The site on this cyanobacterial 4'-phosphopantetheinyl transferase superfamily protein poses a mixed chemical problem. Arginines, lysines and acidic residues share it with tryptophans, prolines and glycine-containing loops, so a binder faces charge, nonpolar surface and exposed backbone at once.

Target sequence: MLPSPPVSLSPSSPLLSQPWMQVETGLVCRRIYVDPKPENSLNPCHQELADLMLNDKEREIWDKLPEKGPRRRDRLFGRIAAKDAVRQWAKQVLNLEIAPVDIEILSTELGKPFLRCPSLEAMVPLPDISISHSRGYVVAALGRSRLGIDLERLGNIRFEDWIDAAFSPSELELLPSGNLLIALGFWCAKEAASKAVGTGLQGVPGKWAIASCSPDGKQVKVTHNNECFPVNIWYGDNEVLAICQC

Starting nanobody (VHH) sequence: QVQLVETGGGLVQPGGSLRLSCTASGFTYIAVEMNWVRQAPGKGLEWLSLINFVGGEKSYADSVKGRFTISRDNAKNTLYLQMNSLQPDDTAVYFCAREKGGSSWDYDDDHFHWGQGTQVTVSS

Structure prediction before any mutation:
């Protein structure tokens, strides 16, 4: 007995059958786990996925990335997650089926991803996207506001030098009960806000100041250039996800 | 402006050791993830190692695991690569690198800051 095909998600990879992520009303979020170990560097699934999912320009960029590095893997699966989100959104909102190669995800000069899809552009303004990856997990989010996300998987975190480099003493005073997990949330909030603006932190996290934090650490406000960026933070099992919509 | 300067390359016999340095300026060094990559003659870029400031994690490509050690001296804004047990196929130009937008950006070569590189040659 053949299963019914999915409405908008028909790539032939087992990795793409993973459950969808539900984070907030109005966002489409796709999460994919890929084994981070490169020991099977000749994995034909990655090459076949690239053939199915990337257009010629995207493939040219991907081919230039350092071989066997995490960036090459993360770029591919970041684009897959983002295109899954666009295709799901197009089916849900416009009742359109769009081939993955007809969706083009490019980067601005500072690295912010953005969509090109002529068939969709002729019909509606395109939504914003944001992509994040950590320790083999990749998340792409799609929404209509300026959107930035940041995912950090917990590992063997060493807070000593890191926390002082990332935060001023006044920012650290905002931590509820000195909670170090919420400090990681603060970092993710800085990243998410800077991604929503489209610049990234550029190695200067102090310019993205934590201005306030709810007692549970789930709502944070970031200031940059006298603007305020509300950020929502989800704390999961071994991870933190921050979402800035502004 | 971001500046990355690699030094420490040279000619070494098989089985020898070298220590590469990368001095960084123009950004808050301790707050970024740093990478080493190399390019052998006639080949594309090969990722070797990273050191993640969040959690202080280090990771290595299988080709260099156990032989190469990445480290950083945050007081000197300097990244290091200690290379031991060098073999002729380690001959390459070695680069340190960071992303233009930050550690969590979705990245390609056009958004990567790297230095001019330092040549390592392993031959008898």
């Amino acid at each position: 007995m053949l299963p019914s095909p999915p409405v908008s998600l028909s790539p032939s990879s087992p990795l793409l059958s993973q459950p969808w992520m539900q984070v907030e009303t109005g966002l489409v979020c796709r999460r994919i786990y890929v084994d981070p170990k490169p020991e099977n560097s000749l994995n034909p699934c990655h090459q076949e996925l690239a053939d199915l999912m990337l257009n010629d320009k995207e493939r040219e960029i991907w081919d230039k990335l350092p071989e066997k590095g995490p960036r090459r893997r993360d770029r591919l699966f970041g684009r897959i997650a983002a295109k899954d989100a666009v295709r799901q959104w197009a089916k849900q909102v416009l009742n359109l089926e769009i081939a993955p190669v007809d969706i083009e995800i490019l980067s601005t000069e500072l690295g912010k991803p953005f969509l090109r899809c002529p068939s969709l552009e002729a019909m509606v303004p395109l939504p914003d996207i944001s992509i994040s990856h950590s320790r083999g997990y990749v998340v792409a989010a799609l929404g209509r506001s300026r959107l930035g996300i940041d995912l950090e998987r917990l590992g063997n975190i060493r807070f000593e030098d890191w926390i002082d480099a990332a935060f001023s003493p006044s920012e650290l005073e905002l931590l509820p009960s000195g909670n170090l997990l919420i400090a990681l949330g603060f970092w993710c909030a800085k990243e998410a806000a800077s991604k929503a603006v489209g610049t990234g932190l550029q190695g200067v996290p102090g310019k993205w100041a934590i201005a306030s934090c709810s007692p549970d650490g789930k709502q944070v406000k970031v200031t940059h250039n006298n603007e305020c960026f509300p950020v929502n933070i989800w704390y999961g099992d071994n991870e933190v996800l921050a979402i800035c919509q502004c | 402006q971001v500046q990355l300067v690699e030094t420490g390359g040279g000619l070494v016999q098989p089985g020898g050791s070298l220590r590469l340095s990368c001095t960084a300026s123009g950004f808050t060094y301790i707050a970024v993830e740093m990478n080493w990559v190399r390019q052998a003659p006639g080949k594309g870029l090969e990722w070797l190692s990273l050191i993640n400031f969040v959690g202080g994690e280090k990771s290595y490509a299988d080709s260099v695991k156990g032989r190469f050690t990445i480290s950083r001296d945050n007081a000197k804004n300097t990244l290091y690569l200690q290379m031991n047990s060098l073999q002729p196929d380690d001959t390459a130009v070695y680069f340190c690198a960071r992303e233009k937008g930050g550690s969590s950006w979705d990245y390609d070569d056009d958004h990567f800051h790297w230095g001019q590189g330092t040549q390592v040659t392993v031959s008898s």

All structures and binding outcomes described here are computed predictions, not measurements. Residues are numbered sequentially along each chain, without an antibody numbering scheme, and every mutation is in the binder.

## Mutant 1: G55L

Per the model, G55L probably does not alter affinity relative to the starting design. In CDR2, G55 only grazes target N156, I157 and R158, whereas leucine rests against I157. Losses elsewhere, including hydrogen bonds from binder T28 and S104, may offset this gain. The starting design remains the running best.

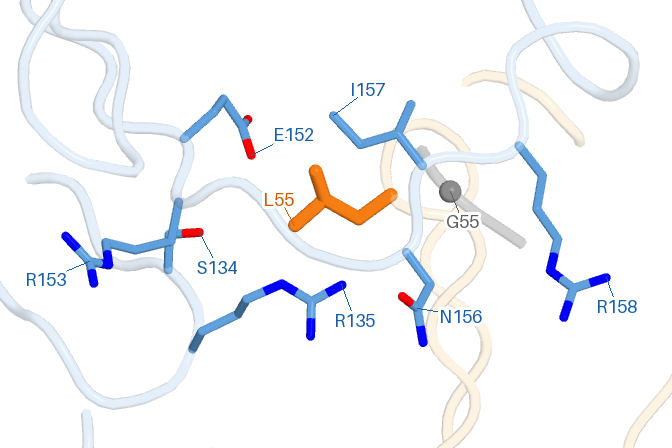
G55L near target N156, I157 and R158, with the old side chain gray, the new one orange and target residues blue. Dashes in these pictures mark polar contacts in a single prediction; the text counts only contacts that most of the models share.

## Mutant 2: T28H and G102E

Adding T28H and G102E should make predicted binding no different. In CDR1, H28 trades hydrogen bonds to target G203 for packing. In CDR3, E102 hydrogen-bonds to the G203 backbone and contacts target L201, but brings its negative charge near target E191. These effects may cancel, and neither mutation is kept.

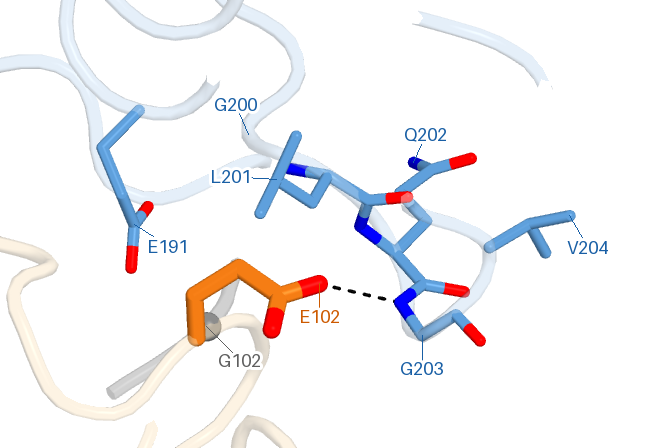
G102E with target E191, L201, Q202 and G203.

## Mutant 3: S103D and W105T

Should the binder carry S103D and W105T in CDR3, its predicted affinity will hold steady. D103 lacks the serine's hydrogen bond to target E191, and T105 gives up the tryptophan's packing against target G111–P113, K195 and G198–G200. The binder also shifts on the target. The contacts do not explain why these losses are tolerated, and the running best is unchanged.

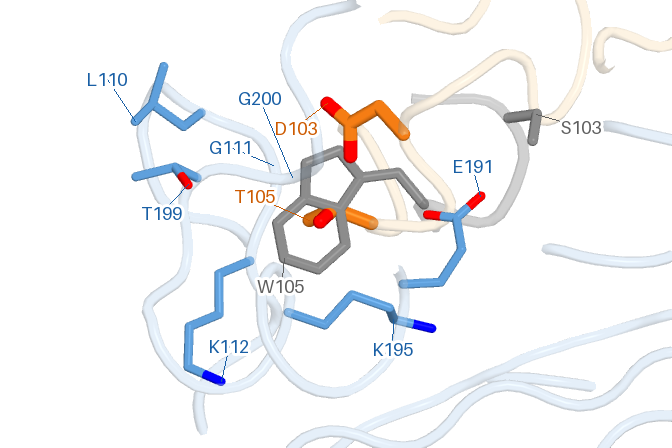
S103D and W105T beside target G111, K112, E191 and K195.

## Mutant 4: D109F

After D109F, the binder is predicted to hold the target far more tightly than the running best does. In CDR3, D109 hardly reaches target K64, L65 and P66, while phenylalanine packs against P66. An aromatic ring plausibly suits the nonpolar proline better than a carboxylate does. Elsewhere, binder K100 gains a salt bridge to target E109, and binder D62 no longer sits near the like charge of target E39, so the benefit may be partly indirect. D109F is carried forward.

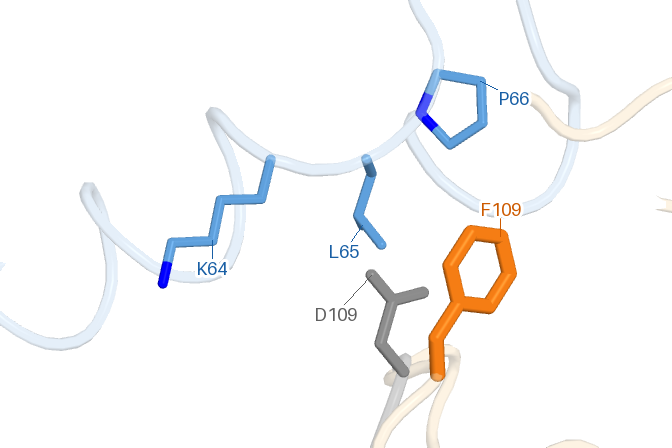
D109F alongside target K64, L65 and P66.

## Mutant 5: D106I

D106I gives a worse binder in the prediction. In CDR3, D106 forms a salt bridge with target R75. Isoleucine contacts target L110 and G111 but cannot pair with the arginine, which likely accounts for the decline. D106 stays.

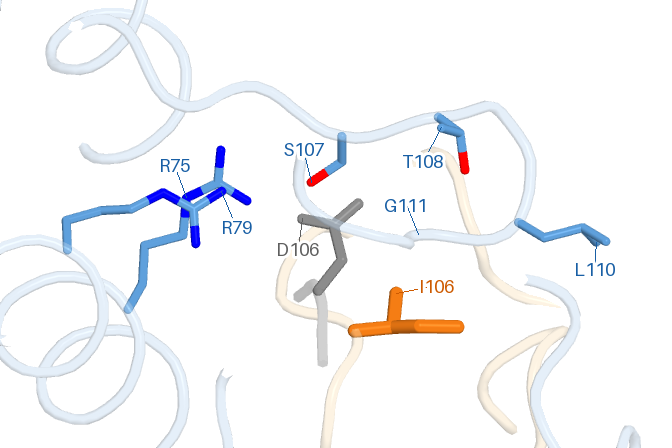
D106I with target R75, R79, L110 and G111.

## Mutant 6: G101N

According to the model, G101N probably leaves affinity unchanged. Asparagine preserves this CDR3 position's backbone hydrogen bonds with target L201 and Q202, and adds packing and a hydrogen bond at target L110. Binder K100, W105 and D106 each lose some packing, perhaps balancing the gain. The mutation is not kept.

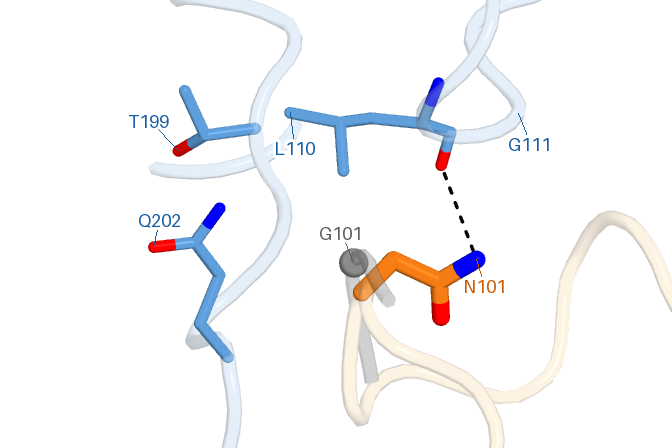
G101N near target L110, G111 and Q202.

## Mutant 7: G55L with F109 present

Adding G55L to the running best is expected to make binding tighter. Glycine and leucine both make a backbone hydrogen bond to target R135, while binder V54 gains contact with target W162 and binder F53 loses contact with target W187. This exchange does not clearly explain the improvement. Because the same mutation is neutral in the starting design, its value appears to depend on the F109 background. G55L is carried forward.

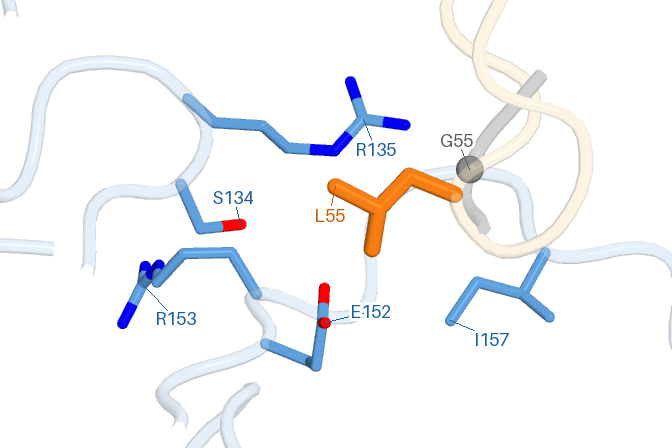
G55L beside target R135, E152 and I157.

## Mutant 8: G101Y

Should the binder carry G101Y, its predicted affinity will fall. Tyrosine lies against target L110–K112, K195, T199 and G200, but the backbone hydrogen bonds to target L201 and Q202 disappear. Asparagine keeps those bonds and is tolerated, suggesting that they matter more than added packing. G101 stays.

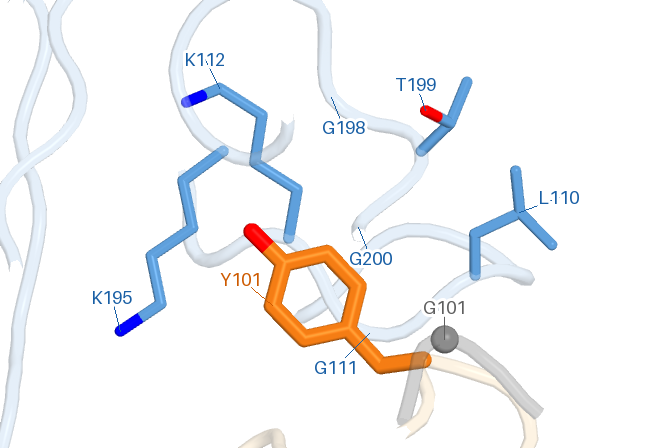
G101Y among target L110, K112, K195 and T199.

## Mutant 9: D106F and F109R

After D106F and F109R, the modelled binder holds the target far more loosely than the running best does. F106 touches target R75 and R79 but forfeits the aspartate's salt bridges to both and its hydrogen bond to target S107. R109 loses the packing against target P66 and finds no stable partner. Either mutation could be costly, but their shares cannot be separated, and both are dropped.

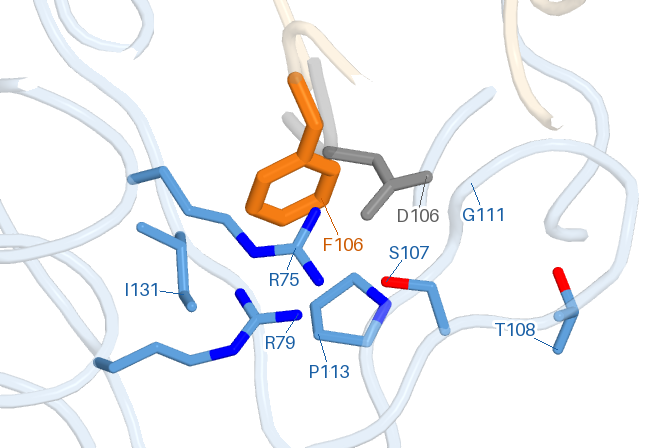
D106F with target R75, R79 and S107.

## Mutant 10: V54I

V54I brings no change in computed binding. In CDR2, isoleucine contacts target W162 and W187 as valine does, and adds a backbone hydrogen bond to W162. One extra carbon seems too little to reach further nonpolar surface. The running best stands.

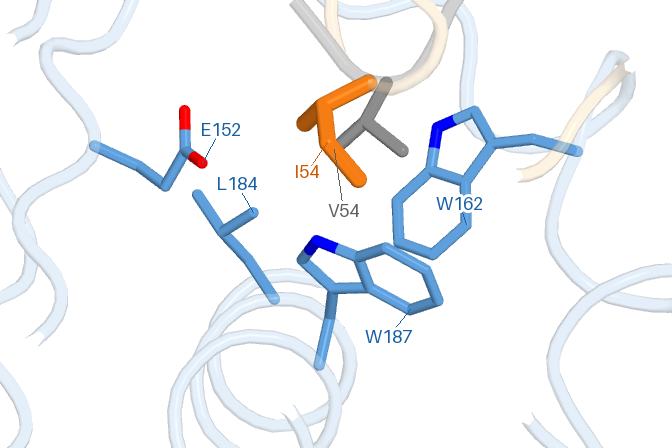
V54I near target W162, L184 and W187.

## Mutant 11: G102Y

Per the model, G102Y probably lowers affinity. G102 has no lasting target contact, whereas tyrosine pairs its backbone with target L110 and covers target G111–P113, K195 and G198–G200. However, neighboring binder G101 loses its backbone hydrogen bonds to target L201 and Q202. As with G101Y, aromatic packing appears a poor exchange for these bonds, and the mutation is dropped.

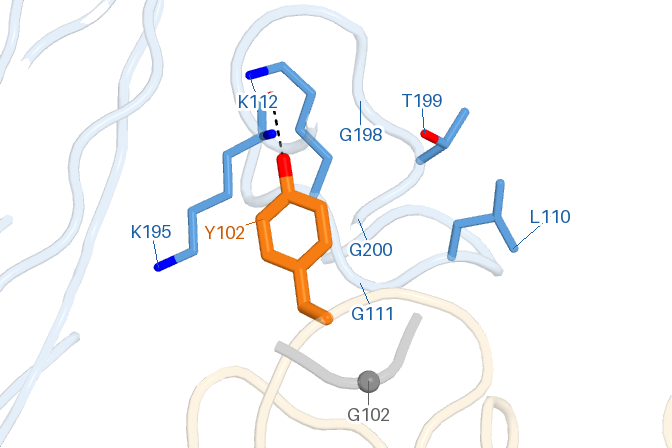
G102Y among target L110, K112, K195 and G200.

## Mutant 12: L50F

Adding L50F should leave predicted binding about the same. Either side chain at this CDR2 position sits against target P70 and R71, so the larger ring apparently adds nothing useful. L50 stays.

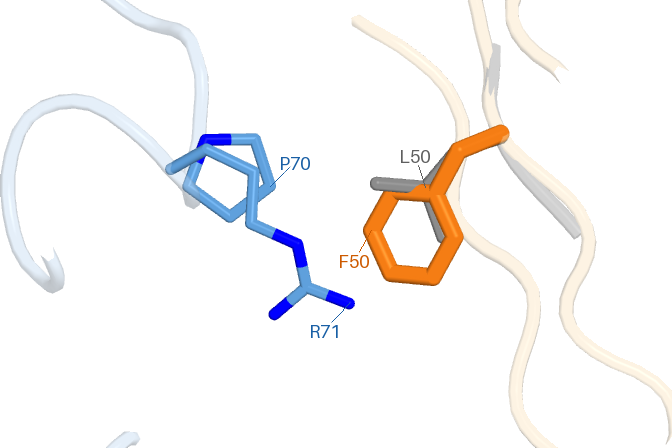
L50F beside target P70 and R71.

## Mutant 13: D110E

With D110E in CDR3, the binder's affinity is expected to hold steady. The aspartate forms a salt bridge with target K64, which the longer glutamate only brushes. That ion pair therefore seems to contribute little, and the mutation is not kept.

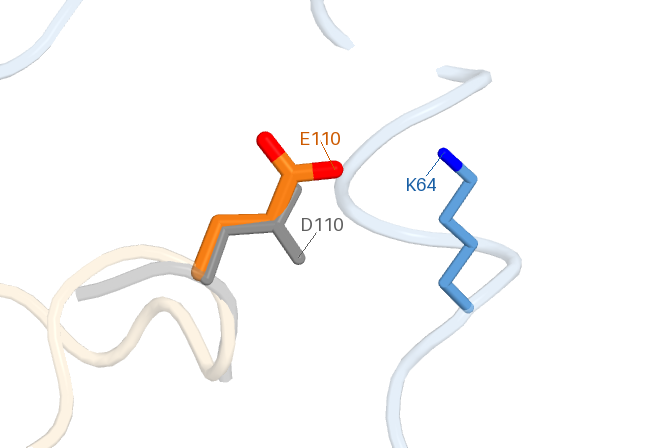
D110E next to target K64.

## Mutant 14: D108G

After D108G, the binder is predicted to hold the target more loosely than the running best does. Direct contacts explain little, since D108 only skims target I61 and R75 here, and glycine skims target L65 and R75. Glycine may loosen CDR3, consistent with binder K100 losing its packing against target E109 and binder S104 its hydrogen bond to target H133. D108 stays.

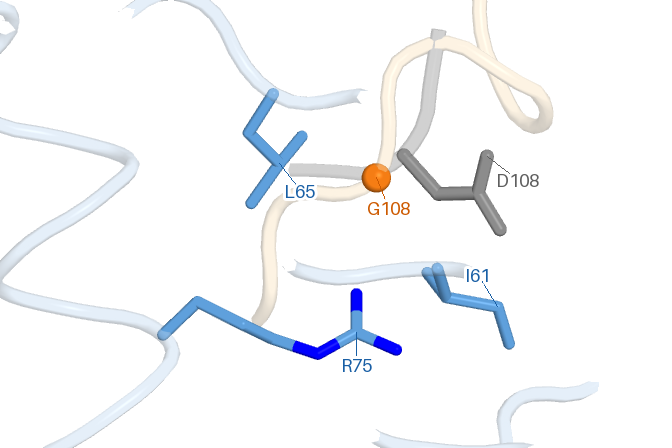
D108G with target I61, L65 and R75.

## Mutant 15: I30N and V54M

I30N with V54M yields a better binder in the model. In CDR1, N30 keeps the contact with target A165 and exchanges packing against target W162 for a hydrogen bond to the backbone of target D161. M54 retains target W162 and W187, extends to target E152, I157 and L184, and pairs its backbone with target R158. Long, flexible methionine may fill this largely nonpolar patch better than valine or isoleucine, although neither mutation is tested alone. Both are carried forward.

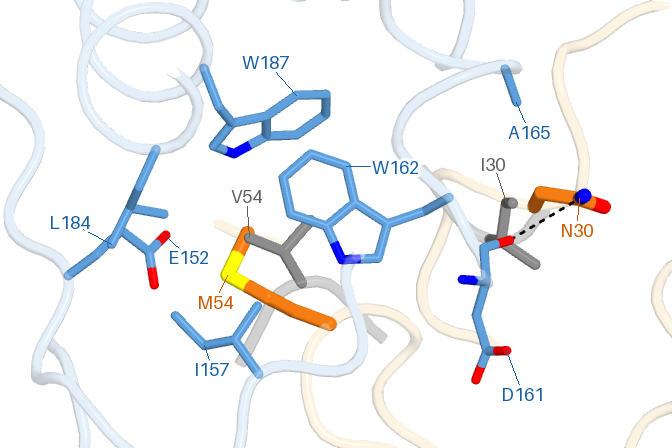
I30N and V54M with target I157, D161, W162, A165 and W187.

## Mutant 16: W105Y

The model suggests that W105Y does not alter affinity. Tryptophan covers target G111–P113, K195, G198 and G200, while tyrosine makes no persistent contact. Together with the mutant containing W105T, this implies that the tryptophan's broad footprint is dispensable, though the contacts do not show why. W105 stays.

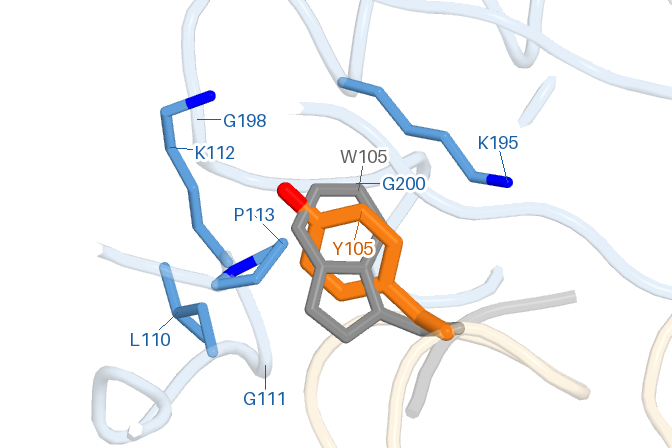
W105Y near target K112, P113, K195 and G200.

## Final design and target preferences

The best design overall carries I30N, V54M, G55L and D109F. It is predicted to bind far better than the starting design, and its interface is modelled with confidence.

Final sequence: QVQLVETGGGLVQPGGSLRLSCTASGFTYNAVEMNWVRQAPGKGLEWLSLINFMLGEKSYADSVKGRFTISRDNAKNTLYLQMNSLQPDDTAVYFCAREKGGSSWDYDFDHFHWGQGTQVTVSS

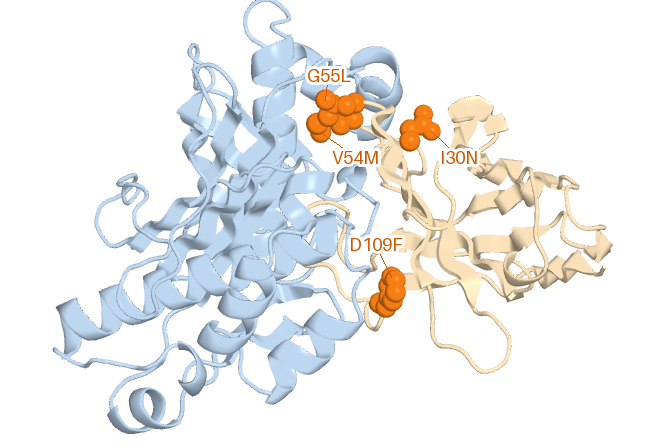
The final complex, with the target pale blue, the binder pale orange and side chains that differ from the start as orange spheres.

In CDR3, the predictions favor aspartate at binder position 106, facing target R75 and R79, and a backbone at 101 that can pair with target L201 and Q202. They prefer aspartate to glycine at 108, which forms a salt bridge with target R75 in the final complex. Phenylalanine at 109 gives the largest predicted gain, although its contact with target P66 does not persist in that complex.

In CDR2, they favor nonpolar side chains: leucine at 55 against target R135 and I157, once F109 is present, and methionine at 54 against target W162, L184 and W187. The methionine is supported only together with asparagine at CDR1 position 30, which bonds to the backbone of target D161.

The predictions argue against tyrosine at binder positions 101 and 102 and against a nonpolar residue at 106. In each case, new packing comes at the cost of backbone hydrogen bonds or salt bridges that this target appears to reward more.